Mutations in a minibinder against 6-carboxy-5,6,7,8-tetrahydropterin synthase

The chosen site on this bacterial enzyme poses a problem of mixed chemistry. Its strands and loops set small nonpolar side chains among histidines, asparagines and charged groups, so a binder has to cover the surface without leaving buried polar atoms unpaired. Every structure described here, and every gain, loss or neutral effect, is a computational estimate rather than a measurement.

Target sequence: MFKLMIETSFASAHQLRGYKGKCENIHGHNWKVKVCVVAHELNDIGIAIDFHDLKRHTNEVINQLDHKNVNEIYPFTEINPSSENIAKWIYEMLKERLIDYSNISLYSVTVWESSTASATYQKE

Starting binder, 67 residues: GPQLSVEELLEQMLRDFQRDNREFAADGDDDGGISEAEEQYYRETFRPVLERYAEQQEEARRRAAAQ

The two are predicted to dock like this:
Amino acid sequence: MFKLMIETSFASAHQLRGYKGKCENIHGHNWKVKVCVVAHELNDIGIAIDFHDLKRHTNEVINQLDHKNVNEIYPFTEINPSSENIAKWIYEMLKERLIDYSNISLYSVTVWESSTASATYQKE
Amino acid sequence: GPQLSVEELLEQMLRDFQRDNREFAADGDDDGGISEAEEQYYRETFRPVLERYAEQQEEARRRAAAQ
């Protein structure tokens, strides 16, 4: 099988409700997003999916959070916008946008809140 | 103690974005900083975000004081 990866980013503010520590107030991140898809077959020109299309679909999801307070956007009005919950949300939203690509499956979404810390949500 | 003003929150947030941009930059490359144009764009887009946040915090404090 083939594994394809793209990277993109967005900037947002968030706050973890109930957290005590350095980042208990609203603060900003330039989030790095890594998306991996898998394919068992290639199309007639020998690709699984055009990387520009995969990046466009990903950007259509993350643009909903870009330059906003994530805490104001459902479901983050109800749950804390942790890196874990953001990665899961992007995964679920992107999976729906990719449903028409029958030859690929969304494998994982990784969100980097810094150069040294990330959370990944993936297929089991 | 006194709460941070919208301007103070904005300055802190700009430092957050600057730090992240430098951290994601290639090793030893100071070009990871944000430009003056990028900084102005962050100020313009996040100021109303922080104004709403500050109002929400004030409302939460008023509600807590009333209970």

The binder begins with two helices against the site. Helix 1 lies along target residues H27 to N30 and reaches W112, while helix 2 meets target I26, H67 to N69 and E72. Mutations always refer to the binder. Each variant is made from, and compared with, the best design so far.

1. The predicted outcome of L9I/D16G/F46L/L50N is a large loss of binding, and no reliable pose emerges. In the starting binder, L9 grazes target I26, D16 hydrogen-bonds to the backbone of target G28, F46 rests on target S12, A13 and H67, and L50 covers target I26. Glycine cannot make that side-chain bond, leucine is smaller than phenylalanine, and asparagine is a poor partner for isoleucine. Any of these could contribute, and the variant is dropped.

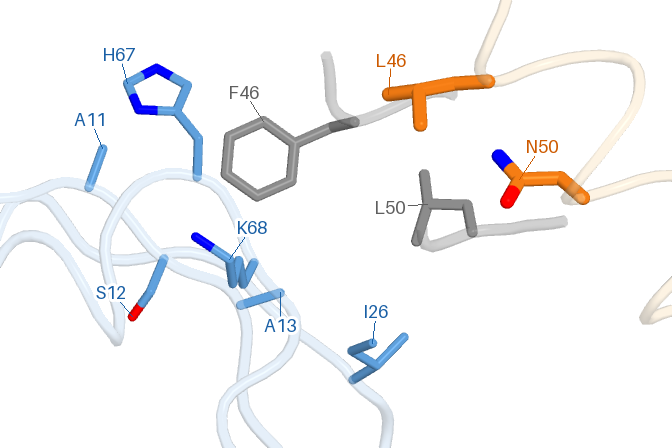
F46L/L50N laid onto the earlier pose near target A13, I26 and H67, with old side chains gray, new ones orange and target residues blue. These views use one predicted model apiece and draw its polar contacts as dashes; the text counts only contacts that most of the models share.

2. M13Y/Y53W/Q56R/Q57E appears to compromise predicted binding severely, again leaving no dependable pose. Beforehand, binder M13 sits against target A13 and H27, Y53 lies on target I26, Q56 hydrogen-bonds to target E72, and Q57 has no lasting contact. A rigid tyrosine may fit poorly where flexible methionine lay, but the mutations cannot be judged separately. The starting design is retained.

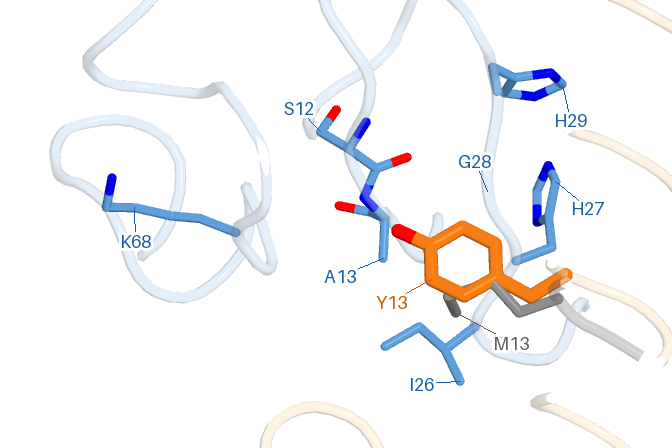
M13Y beside target A13, I26, H27 and G28.

3. The binder is changed by Q3L/D30P/Y42H/V49I, with essentially no net effect on predicted binding. Binder loop positions 3 and 30 make no stable contact before or after. H42 gives up the tyrosine's contacts with target A11 and N30 but hydrogen-bonds to target H67, and I49 covers target K68 and N69 as valine did. Binder Y53 gains hydrogen bonds to target N25 and the I26 backbone, and M13 reaches target G28. Gains and losses may cancel, and the variant is not kept.

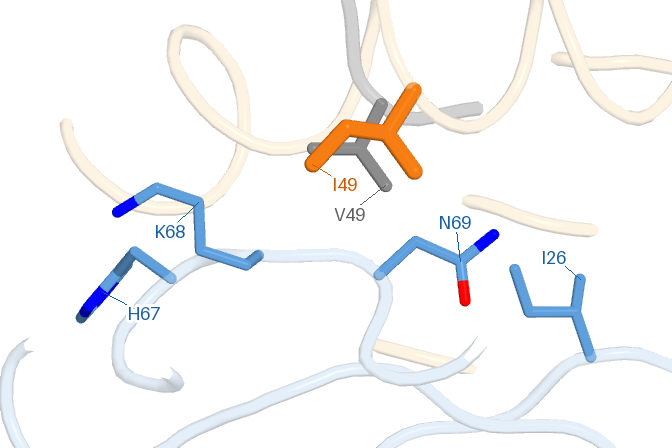
V49I with target I26, H67, K68 and N69.

4. For the T45S/A54H variant, the predicted strength of binding grows. Both mutations lie in helix 2. Serine lacks threonine's methyl group yet still rests against target H67, and position 54 has no persistent contact as either alanine or histidine. The contacts do not explain the gain. This variant becomes the best design so far.

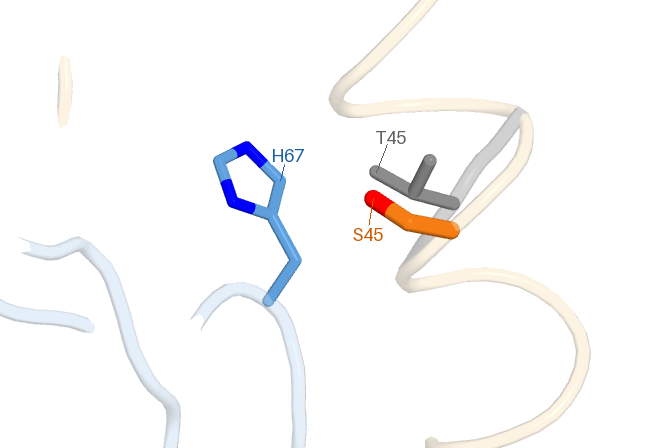
T45S next to target H67.

5. The computed outcome of F17Y/Y42F is a loss of binding. Binder F17 lies across target A11, S12, G28 and H29, with a backbone hydrogen bond to target N30, whereas Y17 touches only A11 and N30. Without its hydroxyl, residue 42 loses its bond to target N30 and barely reaches target H67. Binder N21 now bonds to target N30, but M13 and D16 lose contacts, suggesting that helix 1 sits less snugly. Neither mutation is kept.

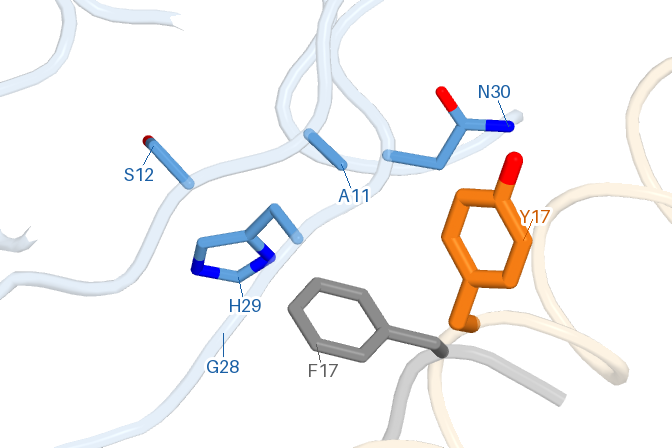
F17Y among target A11, S12, G28, H29 and N30.

6. L50F/R52I appears to weaken modelled binding sharply. Binder F50 retains the leucine's contact with target I26 and adds A13, but I52 cannot replace the arginine's salt bridge to target E72. Binder M13 also leaves target A13 and H27, and D16 loses its bond to target G28. The missing charge pair and crowding by the new ring are both plausible causes, and the variant is discarded.

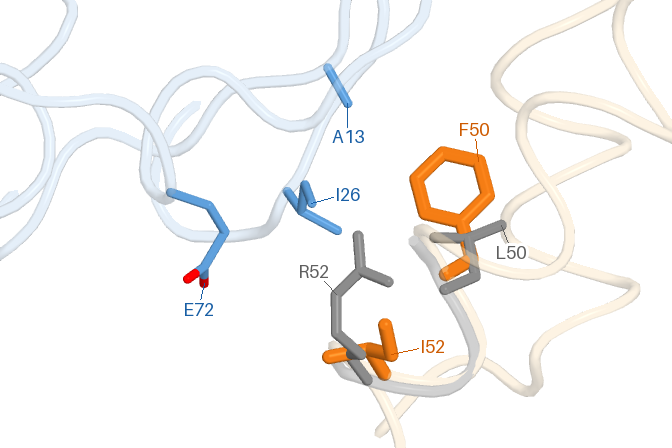
L50F/R52I with target A13, I26 and E72.

7. With F17E/Y53K, what follows for predicted binding is impairment. The pose shifts, and binder E17 hydrogen-bonds to target H29 in place of the phenylalanine's broad packing. K53 loses the tyrosine's hold on target I26. Binder L9 picks up target I26 and Y42 replaces D16 at target G28, but these new contacts apparently do not offset exchanging two rings for charged groups. The T45S/A54H design stands.

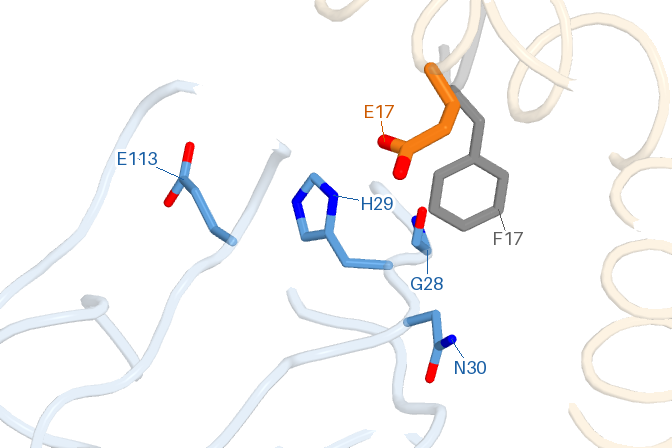
F17E near target G28, H29, N30 and E113, with the old binder laid onto the new pose.

8. For S45N/R52Q, the expected strength of binding shrinks. Binder N45 still touches target H67, while Q52 reduces the salt bridge with target E72 to a hydrogen bond. Losing the positive charge is a likely cost, although the larger side chain at 45 may also matter. The mutations are not carried forward.

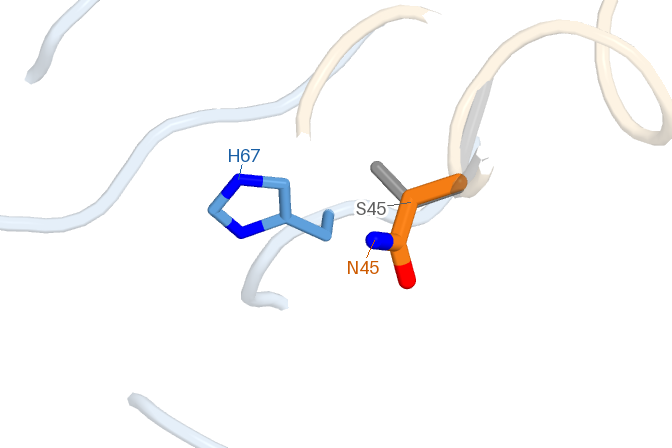
S45N beside target H67.

9. F24M/Y42M/F46L/R52V results in a large predicted loss of binding. Binder M24 retains target S114 and S115 but not K32 or W112. M42 and L46 each keep only target H67, giving up target A11 and N30 in the first case and S12, A13 and K68 in the second. V52 cannot pair with target E72. The aliphatic replacements seem to cover too little of the site, and the variant is set aside.

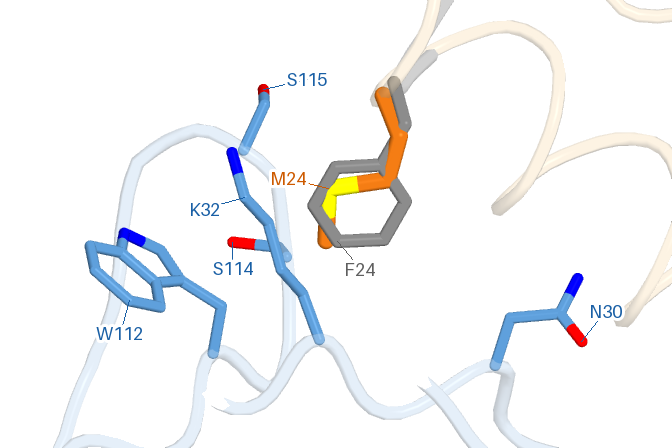
F24M with target N30, K32, W112, S114 and S115.

10. M13Q/F17L appears to be highly damaging to computed binding, and no pose can be assigned with confidence. Binder M13 and F17 together had covered target A11 to A13 and H27 to H29. Making one polar and the other smaller may remove too much nonpolar contact at once, though their shares are unknown. The best design so far is unchanged.

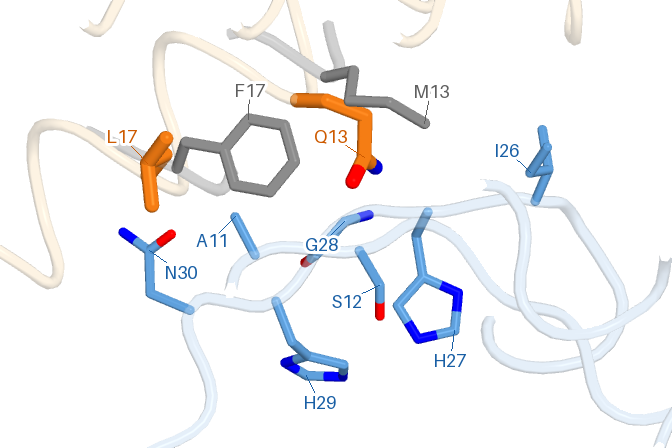
M13Q/F17L laid onto the earlier pose near target A11, S12 and H27 to N30.

11. The binder receives D20W/F24Q/Y41L/S45Q, and severe impairment of binding is predicted, with no trustworthy pose. Binder D20 had hydrogen-bonded to the backbone of target N30, F24 had covered the patch around target W112, and Y41 and S45 had touched target H67. Tryptophan may be too bulky at 20 and glutamine too polar at 24, but neither idea is tested alone. The variant is dropped.

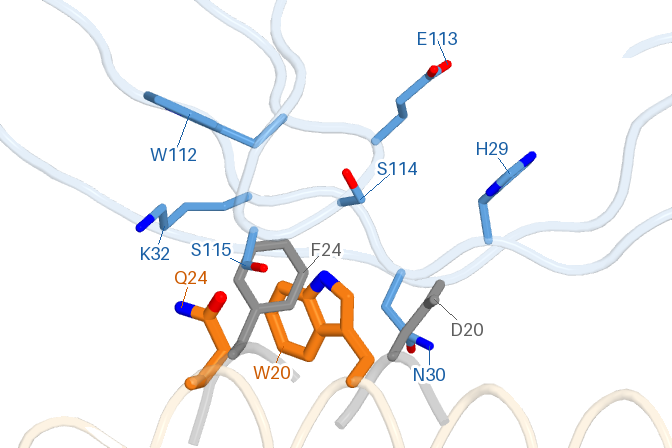
D20W/F24Q near target H29, N30, K32 and W112 to S115.

12. For A26L/Y42D/V49I/Y53W, predicted binding strengthens. Where tyrosine touched only target I26, binder W53 spreads over Q15, N25 and I26 and hydrogen-bonds to Q15. D42 trades the old ring's contacts for a hydrogen bond to target H67, I49 stays on target K68 and N69, and loop residue L26 makes no regular contact. Binder N21 gains a bond to target N30, while D16 lets go of target G28. The broad indole ring is a plausible contributor, although it does not rescue variant 2. All four mutations enter the new best design so far.

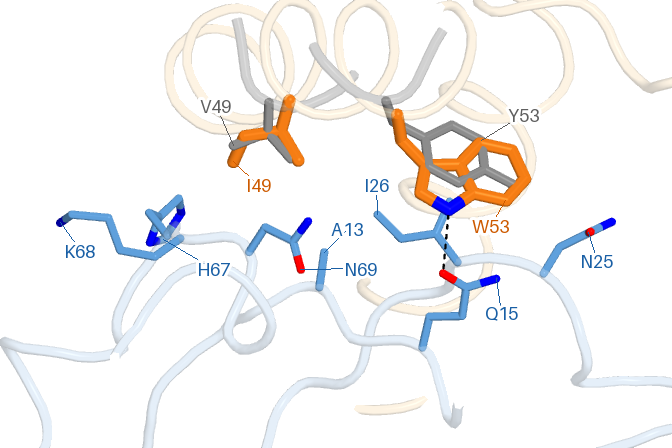
V49I/Y53W with target Q15, N25, I26, K68 and N69.

13. The modelled outcome of Q3I/F17Y is a large loss of binding. Binder I3 finds target C23, and its neighbours P2 and L4 form backbone hydrogen bonds to target N25. However, Y17 loses target G28 and H29 and the backbone bond to N30, while binder M13 leaves target H27. The resemblance to variant 5 suggests that the added hydroxyl is poorly accommodated. The variant is not kept.

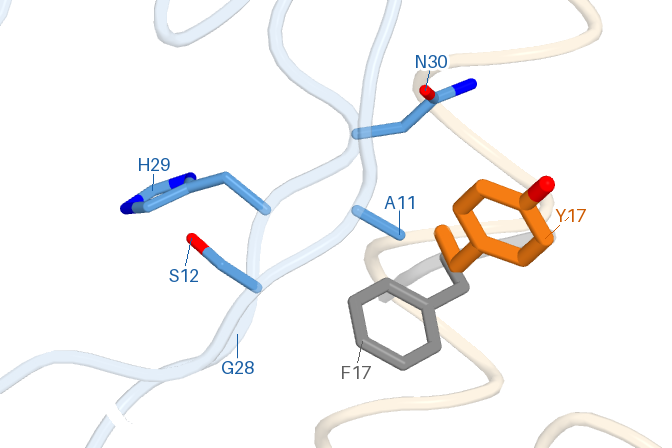
F17Y against target A11, S12, G28, H29 and N30.

14. D20S/F24D/D42H/W53Y appears to reduce predicted binding. Binder S20 touches target N30 without bonding to its backbone, D24 abandons the patch around target W112, and Y53 retreats to target I26 alone. H42 keeps the hydrogen bond to target H67 and adds packing, and binder D16 regains target G28. The lost aromatic coverage probably outweighs these gains, and variant 12 remains the reference.

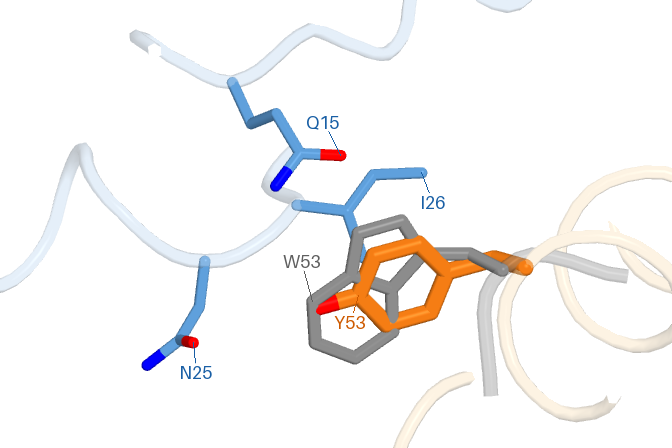
W53Y with target Q15, N25 and I26.

15. After Q3L/N21S/D29G/Y41R, there is no appreciable net effect on computed binding. Binder loop positions 3 and 29 remain without stable contacts, S21 loses the asparagine's hydrogen bond to target N30, and R41 loses the tyrosine's contact with target H67. Both interactions therefore seem dispensable here. The mutations are not adopted.

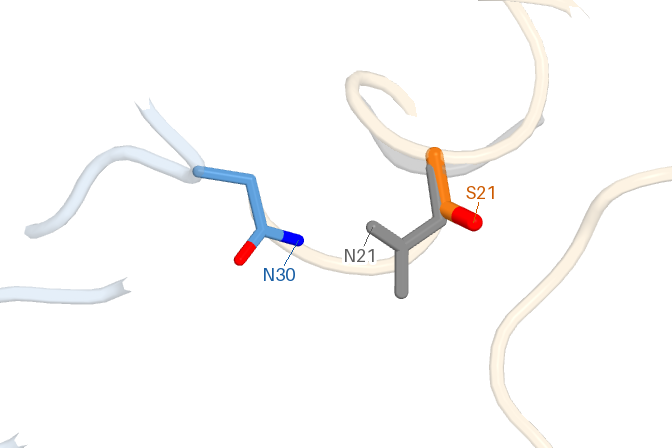
N21S beside target N30.

16. For F17L/D20T, the predicted strength of binding increases. Binder L17 packs only on target H29, covering less than phenylalanine, but keeps the backbone hydrogen bond to target N30. T20 preserves the aspartate's bond to the N30 backbone, adds one to its side chain and also touches target H29. Binder F24 moves from target S115 toward N30, E23 switches to the backbone of target S115, and N21 releases target N30. Since F17L also occurs in the much poorer variant 10, its effect probably depends on its neighbours, perhaps with threonine filling space that the ring vacates. This becomes the best design so far.

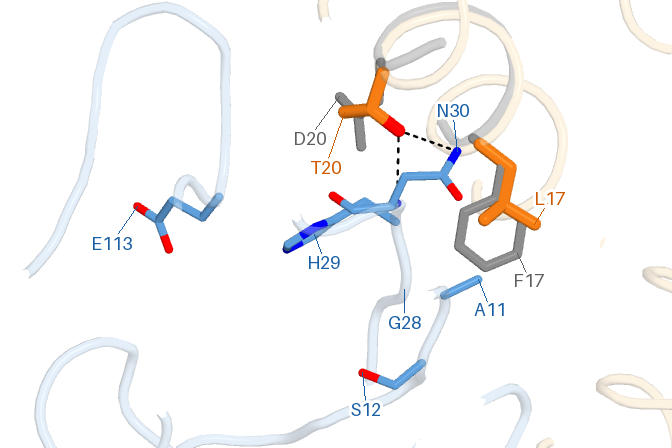
F17L/D20T near target A11, G28, H29 and N30.

17. D16E/L17A/I49L/W53H leads to a large loss of predicted binding. Binder E16 only brushes target G28 and H29, as aspartate did, and L49 keeps target K68 and N69. A17 retains its backbone bond but no longer reaches target H29, and H53 loses target Q15 and N25. The smaller side chains at 17 and 53 are the likeliest causes, and the variant is discarded.

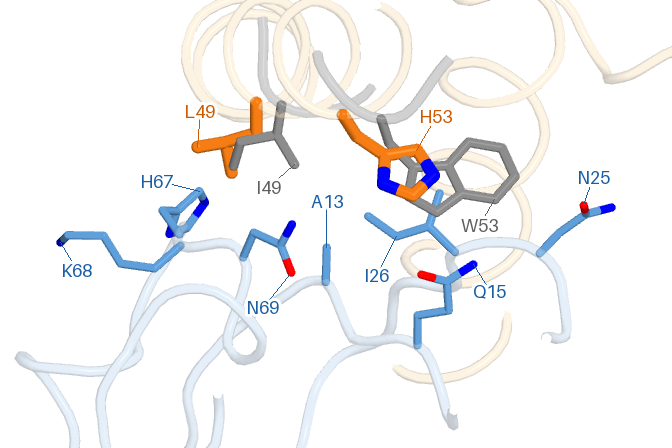
I49L/W53H with target Q15, N25, I26, K68 and N69.

The best design overall is variant 16, which carries F17L/D20T/A26L/Y42D/T45S/V49I/Y53W/A54H. It is predicted to bind far better than the starting design, and its interface is modelled with confidence. In this model, binder L26 also touches target S9 and N30.

Final binder: GPQLSVEELLEQMLRDLQRTNREFALDGDDDGGISEAEEQYDRESFRPILERWHEQQEEARRRAAAQ

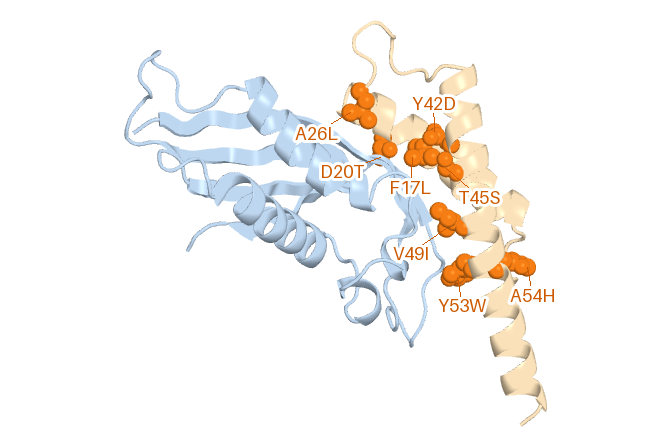
The final complex, with the target pale blue, the binder pale orange and side chains that differ from the start shown as orange spheres.

The predictions favor a binder that combines nonpolar cover with well-placed polar partners, although no mutation was tested alone. On helix 1, they favor methionine at 13 against target H27 and G28, and leucine at 17 paired with threonine at 20, which packs on target H29 and hydrogen-bonds to N30. Phenylalanine at 24 suits the patch formed by target K32, W112 and S114.

On helix 2, they favor a hydrogen-bonding residue such as aspartate at 42 and a small one at 45, both facing target H67. Phenylalanine at 46 covers target A11 to A13, isoleucine at 49 meets K68 and N69, and leucine at 50 rests on I26. Arginine at 52 pairs with target E72, and tryptophan at 53 spans target Q15, N25 and I26.

The changes to avoid, by these predictions, are tyrosine, glutamate or alanine at binder position 17, replacement of M13 or of the rings at 24 and 46, removal of the charge at 52, and a smaller side chain in place of W53. Extra contacts from the binder's N-terminus do not appear to make up for losses at the centre of the site.